Q: A tryptophan in one of the target's loops is the landmark of this site. The target is a transposase IS200-like domain-containing protein from Pseudomonadota, and the binder is a helical miniprotein of 85 residues.

Target sequence: MFFFTVVLENRSSRLLVDQIDRFRSCYRDTRERHPFETIAICILPDHLHVIWALPENDGNYPIRWSMIKSGFSRGLKPHTQSSSVSAKREKGIWQRRYWEHAIRNQADLERHIDYIHFNPVKHGLVSRVSDWPHSSFHRYVERGWLAADWGGDVKKMSGSFGE

Starting binder: MAAEEALRAFREAVRLAREKSGRKRGYRSIRREVDRRGELTESDLWLFKYFLRRNAPPSDREIRRALRRLERALREYERERRRRR

Backbone model:
């Protein structure tokens, strides 16, 4: 399993939320062509966090991110005007690099799941985890895995998460 | 055979956890995903333990015993798989 943080170039943007249906479509289309399982996800206005479980025989996550980024960017108007932007459609929208972390053990997985779900509160976007709609938290609650009033343990979320 | 033993141990652990916790939907969902693939992975075990730590009595002796059996069976399956490569 891998944890990713993928970030927009414009850190003041709300583009991921304003275009959430486009993002979901590109994400789904990529998953259909290059299978992966979404363990946990949170989509914020200017970045996202996700844990993927990849097939044993196809761990190529760079191709998956390239397809998602390109698909998302293709229908949008980039802010930059250079010919290099035209050749690399994602340059004006996404940061070039993304954070990647191989999940190492049980405690590491739990810390990253909890970080993903707590992230909107951490950023001050909402006061309660349940108030952020673009999160796997609601699926965890529906499945009975977390309580609806779960608020995380902030002290146990220390570490680097690629923000 | 090691794969079958890992799946059997997983199904028994899920069954016991459902009975003792009352959280039937969540445990059914985990089992259904594994049954659909026909294979248990280390990721499935880690996600199952994530759920257990939040939803089962921490001192339940039968659940702890079932988890130890499951962990042993999965390690043996992974060892067997690596030798065949």
């Amino acid at each position: 399993m891998f944890f990713f943080t993928v970030v927009l170039e414009n850190r003041s943007s709300r583009l991921l939320v304003d275009q959430i249906d486009r993002f979901r479509s590109c994400y789904r289309d990529t998953r259909e062509r290059h299978p992966f399982e979404t363990i946990a996800i949170c989509i914020l206005p200017d970045h996202l966090h996700v844990i993927w479980a990849l097939p044993e025989n196809d761990g190529n996550y760079p191709i998956r991110w390239s397809m998602i980024k390109s698909g998302f960017s293709r229908g949008l108007k980039p802010h930059t005007q250079s010919s290099s932007v035209s050749a690399k459609r994602e340059k004006g929208i996404w940061q070039r690099r993304y954070w990647e972390h191989a999940i190492r053990n049980q405690a590491d997985l739990e810390r990253h799941i909890d970080y993903i779900h707590f992230n909107p509160v951490k950023h001050g976007l909402v006061s309660r985890v349940s108030d952020w709609p673009h999160s796997s938290f609601h699926r965890y609650v529906e499945r009975g895995w977390l309580a609806a009033d779960w608020g995380g343990d902030v002290k146990k979320m220390s570490g680097s998460f690629g923000e | 055979m090691a794969a079958e033993e890992a799946l059997r141990a997983f199904r028994e652990a899920v069954r016991l956890a459902r009975e003792k916790s009352g959280r039937k939907r969540g445990y059914r969902s985990i089992r259904r995903e594994v049954d659909r693939r026909g294979e248990l992975t280390e990721s499935d075990l880690w996600l199952f333990k994530y759920f257990l730590r939040r939803n089962a009595p921490p001192s339940d002796r039968e659940i702890r015993r079932a988890l130890r059996r499951l962990e042993r069976a999965l390690r043996e399956y992974e060892r067997e798989r690596r030798r065949r490569r």

How do the two meet?

A: All structures and outcomes here come from a prediction model, so real binding may differ. That tryptophan is the target's Trp145, and the binder's second and third helices both touch it. The third also runs along a target helix bearing Gln106, Glu110, Ile113 and Asp114, while the fourth reaches the target's Glu56.

Q: What does W46S do, in the binder's third helix?

A: This variant is expected to be a much stronger binder, and it becomes the parent sequence. Trp46 lies against the target's Met1, Leu109 and the stretch from Ile103 to Gln106. Serine gives up those contacts, keeping only the backbone hydrogen bond to Gln106. Elsewhere, the binder's Ser43 trades its contact with Met1 for a hydrogen bond to Glu37, Arg82 gains a salt bridge with Glu56, and Arg23 loses its bond to the Gly144 backbone. The bulky ring may have kept the helix from settling, despite all it touched.

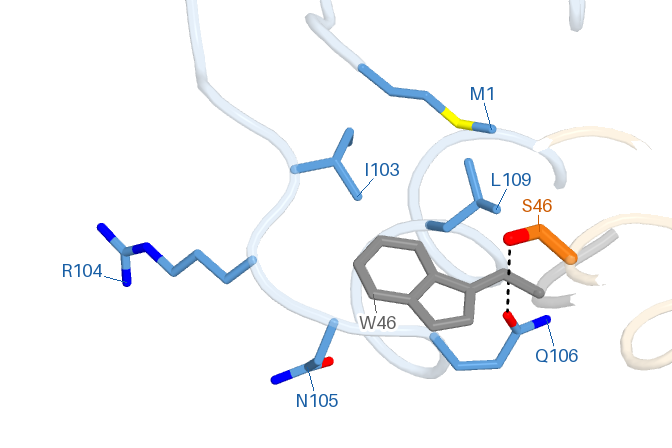
W46S beside target Met1, Ile103 to Gln106 and Leu109, with the old side chain in gray, the new one in orange and target residues in blue. Throughout, dashed lines are the polar contacts of just the one model drawn; the description keeps to bonds found in a majority of the models.

Q: How does L47R, one position along, fare?

A: It is expected to be a weaker binder than the parent. Leu47 rests against the target's Trp145. Arginine keeps that contact and adds a salt bridge with Glu37, yet comes out behind. Perhaps placing a charge in this partly hydrophobic spot costs more than the ion pair returns.

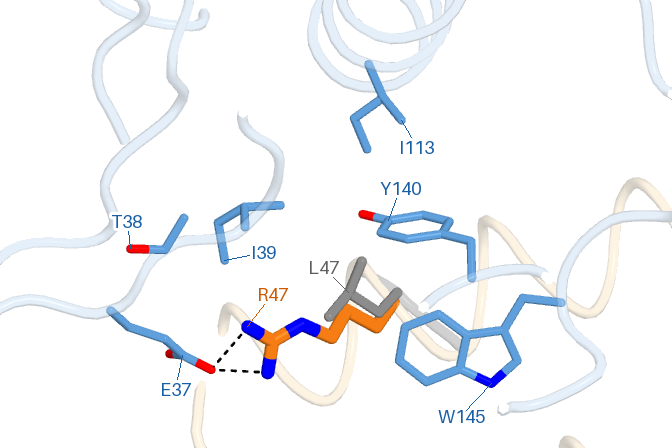
L47R with target Glu37, Ile39, Tyr140 and Trp145.

Q: And S29Y, in the second helix?

A: Predicted binding is about the same, so serine stays. Ser29 touches the target's Arg143. Tyrosine does too, while also hydrogen bonding to it and reaching Trp145. The position has room for a ring, but the added contacts bring no clear benefit.

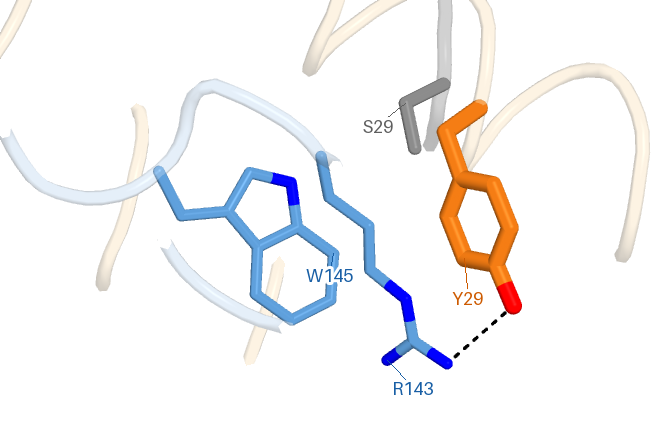
S29Y with target Arg143 and Trp145.

Q: What about R25K, in the same helix?

A: The variant is expected to bind about as well as the parent, which is retained. Arginine and lysine both hydrogen bond to the backbone of the target's Glu142, so either long, basic residue seems able to do this job.

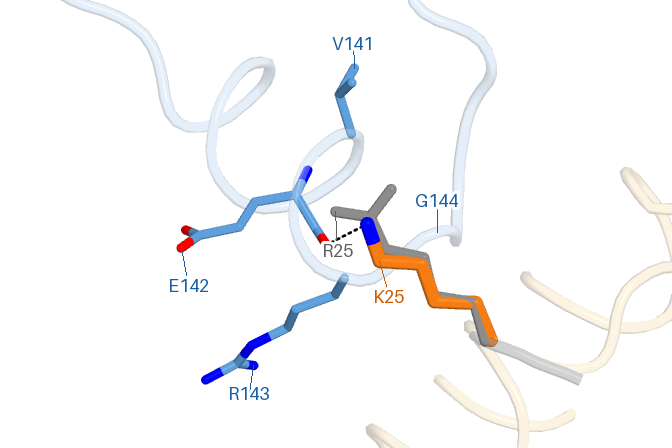
R25K with target Val141, Glu142, Arg143 and Gly144.

Q: Back in the third helix, what follows from K49T?

A: A weaker binder is expected. Lysine and threonine both touch the target's Gln106, and the binder's Arg23 even regains its bond to the Gly144 backbone, so the contacts don't explain the drop. Threonine is less suited to a helix, and it removes a positive charge near the target's Glu110; either could matter.

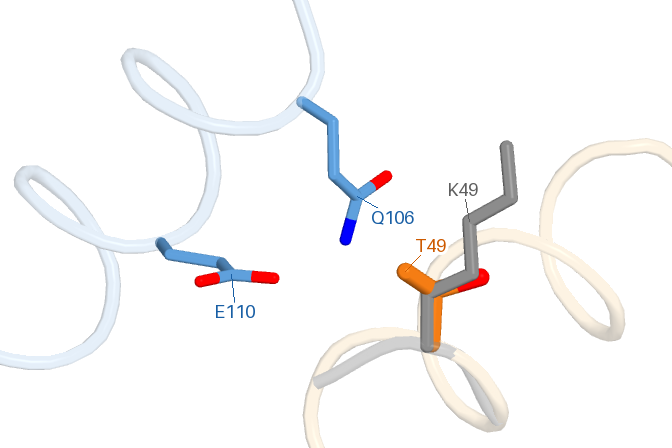
K49T with target Gln106 and Glu110.

Q: What happens with R81P, near the end of the fourth helix?

A: This mutation is expected to make a weaker binder. In the parent, Arg81 only grazes the target's Glu56, and proline makes no lasting contact with the target. The binder's Leu47 picks up Ile39, which does not compensate. Proline lacks the backbone NH that a helix needs, so it may fray this end, and it also removes a charge that complements Glu56.

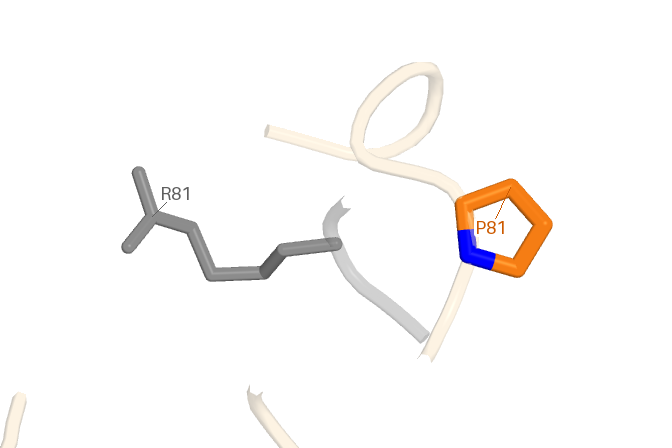
R81P, with the old binder laid onto the new pose and no target residue close enough to be drawn.

Q: What if position 46 changes again, with S46E?

A: The expected result is a much weaker binder. Glutamate touches the target's Met1 but loses the backbone hydrogen bond to Gln106, and the binder's Tyr50 loses contact with Leu146. Since serine outperforms both tryptophan and glutamate, the likely lesson is that a small side chain lets this part of the helix sit properly.

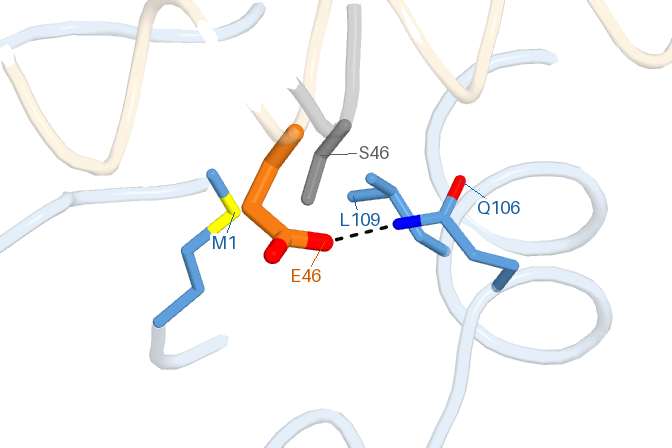
S46E with target Met1, Gln106 and Leu109.

Q: How does Y50W, in the third helix, compare with the parent?

A: It is expected to be a far weaker binder. Tyr50 nestles among the target's Glu110, Ile113, Tyr140 and Leu146, and hydrogen bonds to Asp114. Tryptophan keeps those neighbours and adds Trp145, but the bond to Asp114 is gone. Among other shifts, the binder's Leu47 moves from Trp145 to Ile39, and Arg54 loses its salt bridge with Glu110. The larger ring apparently disturbs its surroundings while offering no substitute for the hydroxyl.

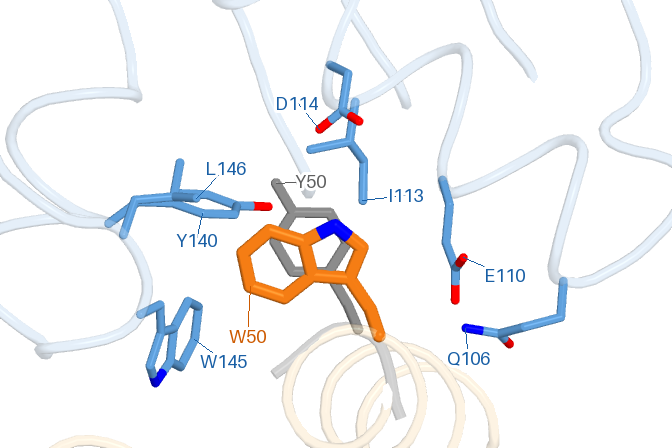
Y50W with target Glu110, Ile113, Asp114, Tyr140, Trp145 and Leu146.

Q: Does R18E, a charge reversal in the first helix, make a difference?

A: Little change in binding is predicted, and Arg18 stays. Neither side chain holds a contact with the target, which probably explains why either charge is tolerated.

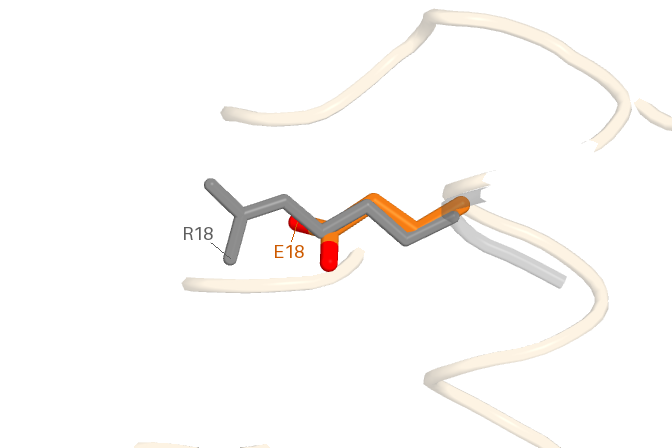
R18E, with no target residue close enough to be drawn.

Q: What is the effect of S43R, early in the third helix?

A: Arginine here is expected to give a weaker binder. Ser43 hydrogen bonds to Glu37, on a strand of the target. Arginine replaces that with a salt bridge to the same residue and also leans against Met1 and Ile39. The charges match, but the long side chain may crowd a spot that serine fits neatly.

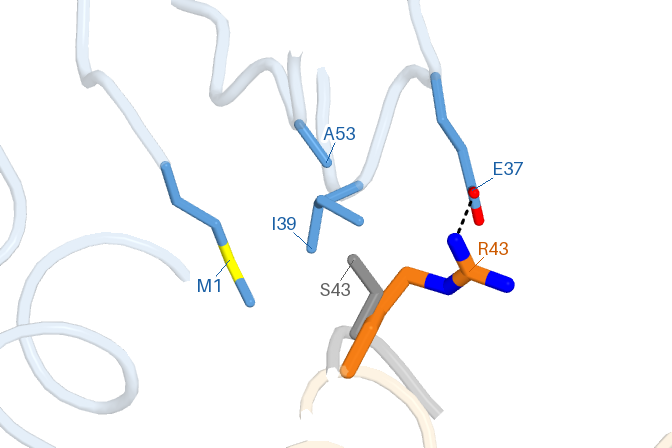
S43R with target Met1, Glu37, Ile39 and Ala53.

Q: And valine at position 50, Y50V?

A: That variant is expected to be a much weaker binder. Valine touches only the target's Leu109 and Glu110, giving up Ile113, Tyr140, Leu146 and the hydrogen bond to Asp114. The binder's Arg54 now reaches Leu146, and other small gains appear, but valine seems too short to fill the space that tyrosine occupies.

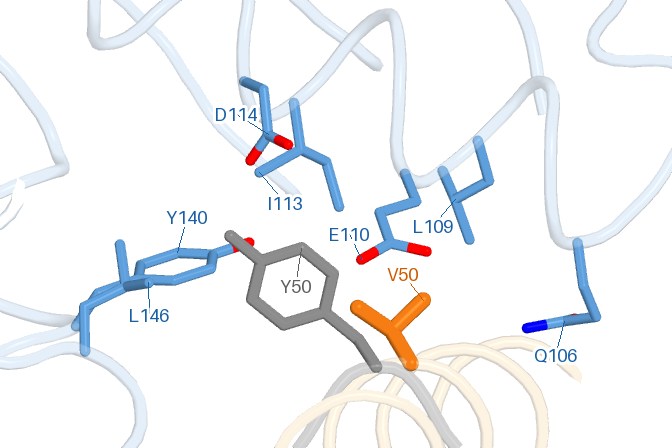
Y50V with target Leu109, Glu110, Ile113, Asp114, Tyr140 and Leu146.

Q: Where does S43G lead?

A: To what is expected to be a far weaker binder. Glycine loses the hydrogen bond to the target's Glu37 and merely brushes Met1, Glu37 and Ile39. Its flexibility may also loosen the helix. Taken with the arginine variant, this suggests that the position needs a short polar side chain.

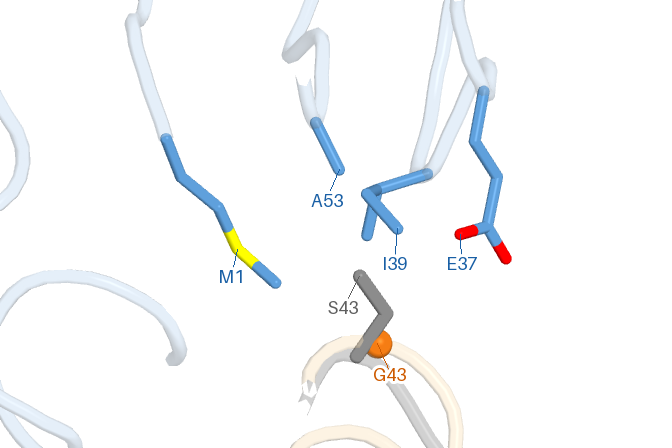
S43G with target Met1, Glu37, Ile39 and Ala53.

Q: What about E33H, in the second helix?

A: It is expected to be neither a stronger nor a weaker binder, so the parent is unchanged. Neither glutamate nor histidine engages the target consistently. A new contact between the binder's Arg82 and the target's Glu56 has no evident effect.

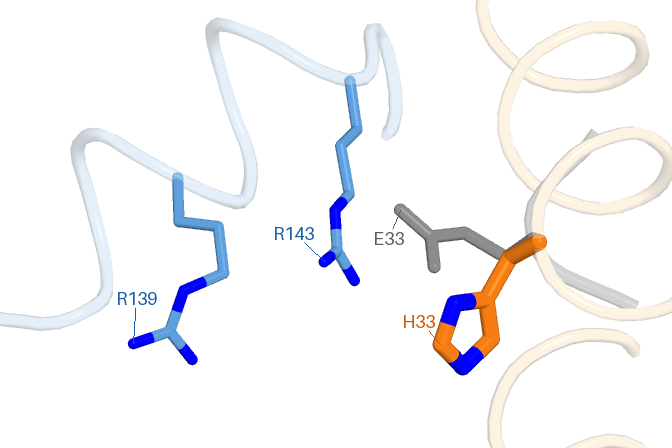
E33H with target Arg139 and Arg143.

Q: What does Y50R do?

A: A much weaker binder is expected, and the model cannot place it reliably on the target, so its contacts can't be described. Arginine might seem a match for the target's Glu110 and Asp114, but the pocket is also lined by Ile113, Tyr140 and Leu146. Together, the variants here suggest a need for both tyrosine's ring and its hydroxyl.

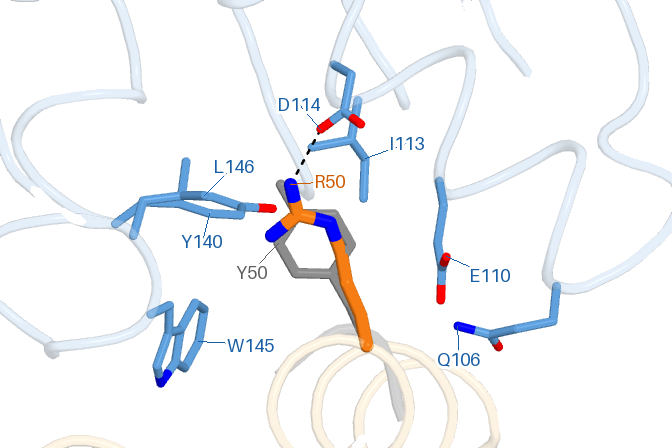
Y50R with target Glu110, Ile113, Asp114, Tyr140 and Leu146.

Q: And the neighbouring mutation, F51V?

A: It is expected to be a stronger binder and becomes the parent sequence. Phenylalanine and valine both touch the target's Trp145. The new contacts arise at the binder's Ser29, which now hydrogen bonds to Trp145 and to the backbone of Arg143. A smaller hydrophobic side chain may let the second helix fit more closely against this loop.

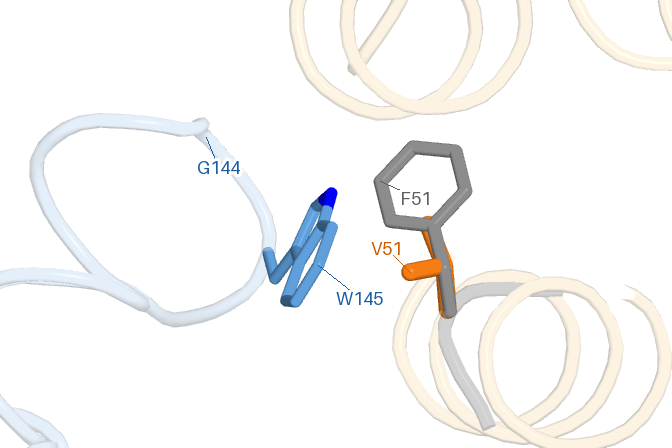
F51V with target Gly144 and Trp145.

Q: Which design comes out best overall?

A: The one carrying W46S and F51V, which is expected to be a much stronger binder than the starting design and has a confidently modelled interface.

Final binder: MAAEEALRAFREAVRLAREKSGRKRGYRSIRREVDRRGELTESDLSLFKYVLRRNAPPSDREIRRALRRLERALREYERERRRRR

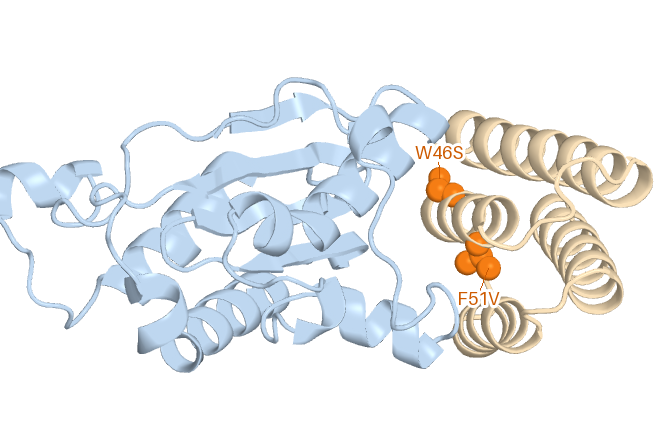
The final complex, with the target in pale blue, the binder in pale orange and the side chains that differ from the start as orange spheres.

Q: So what does this target want from a binder?

A: The predictions favor a tyrosine at binder position 50, set among the target's Ile113, Tyr140 and Leu146 and hydrogen bonded to Asp114. Around the target's Trp145 they favor the aliphatic Ile30, Leu47 and Val51, with Ser29 supplying hydrogen bonds. Serine does best of the residues tried at 43, facing Glu37, and at 46, beside Gln106.

Basic residues complete the modelled interface. The binder's Lys49 lies against Gln106, and arginine or lysine at 25 meets the Glu142 backbone. Arg53 and Arg54 pair with Glu110, Arg54 also with Asp114, and Arg81 and Arg82 with Glu56, though of these four only position 81 is varied. Positions 18 and 33 appear tolerant.

The predictions argue against replacing Tyr50, against bulky or charged residues at 43 and 46, and against arginine at 47, threonine at 49, glycine at 43 or proline at 81. Fit seems to matter more here than added contacts, since both retained mutations make a side chain smaller.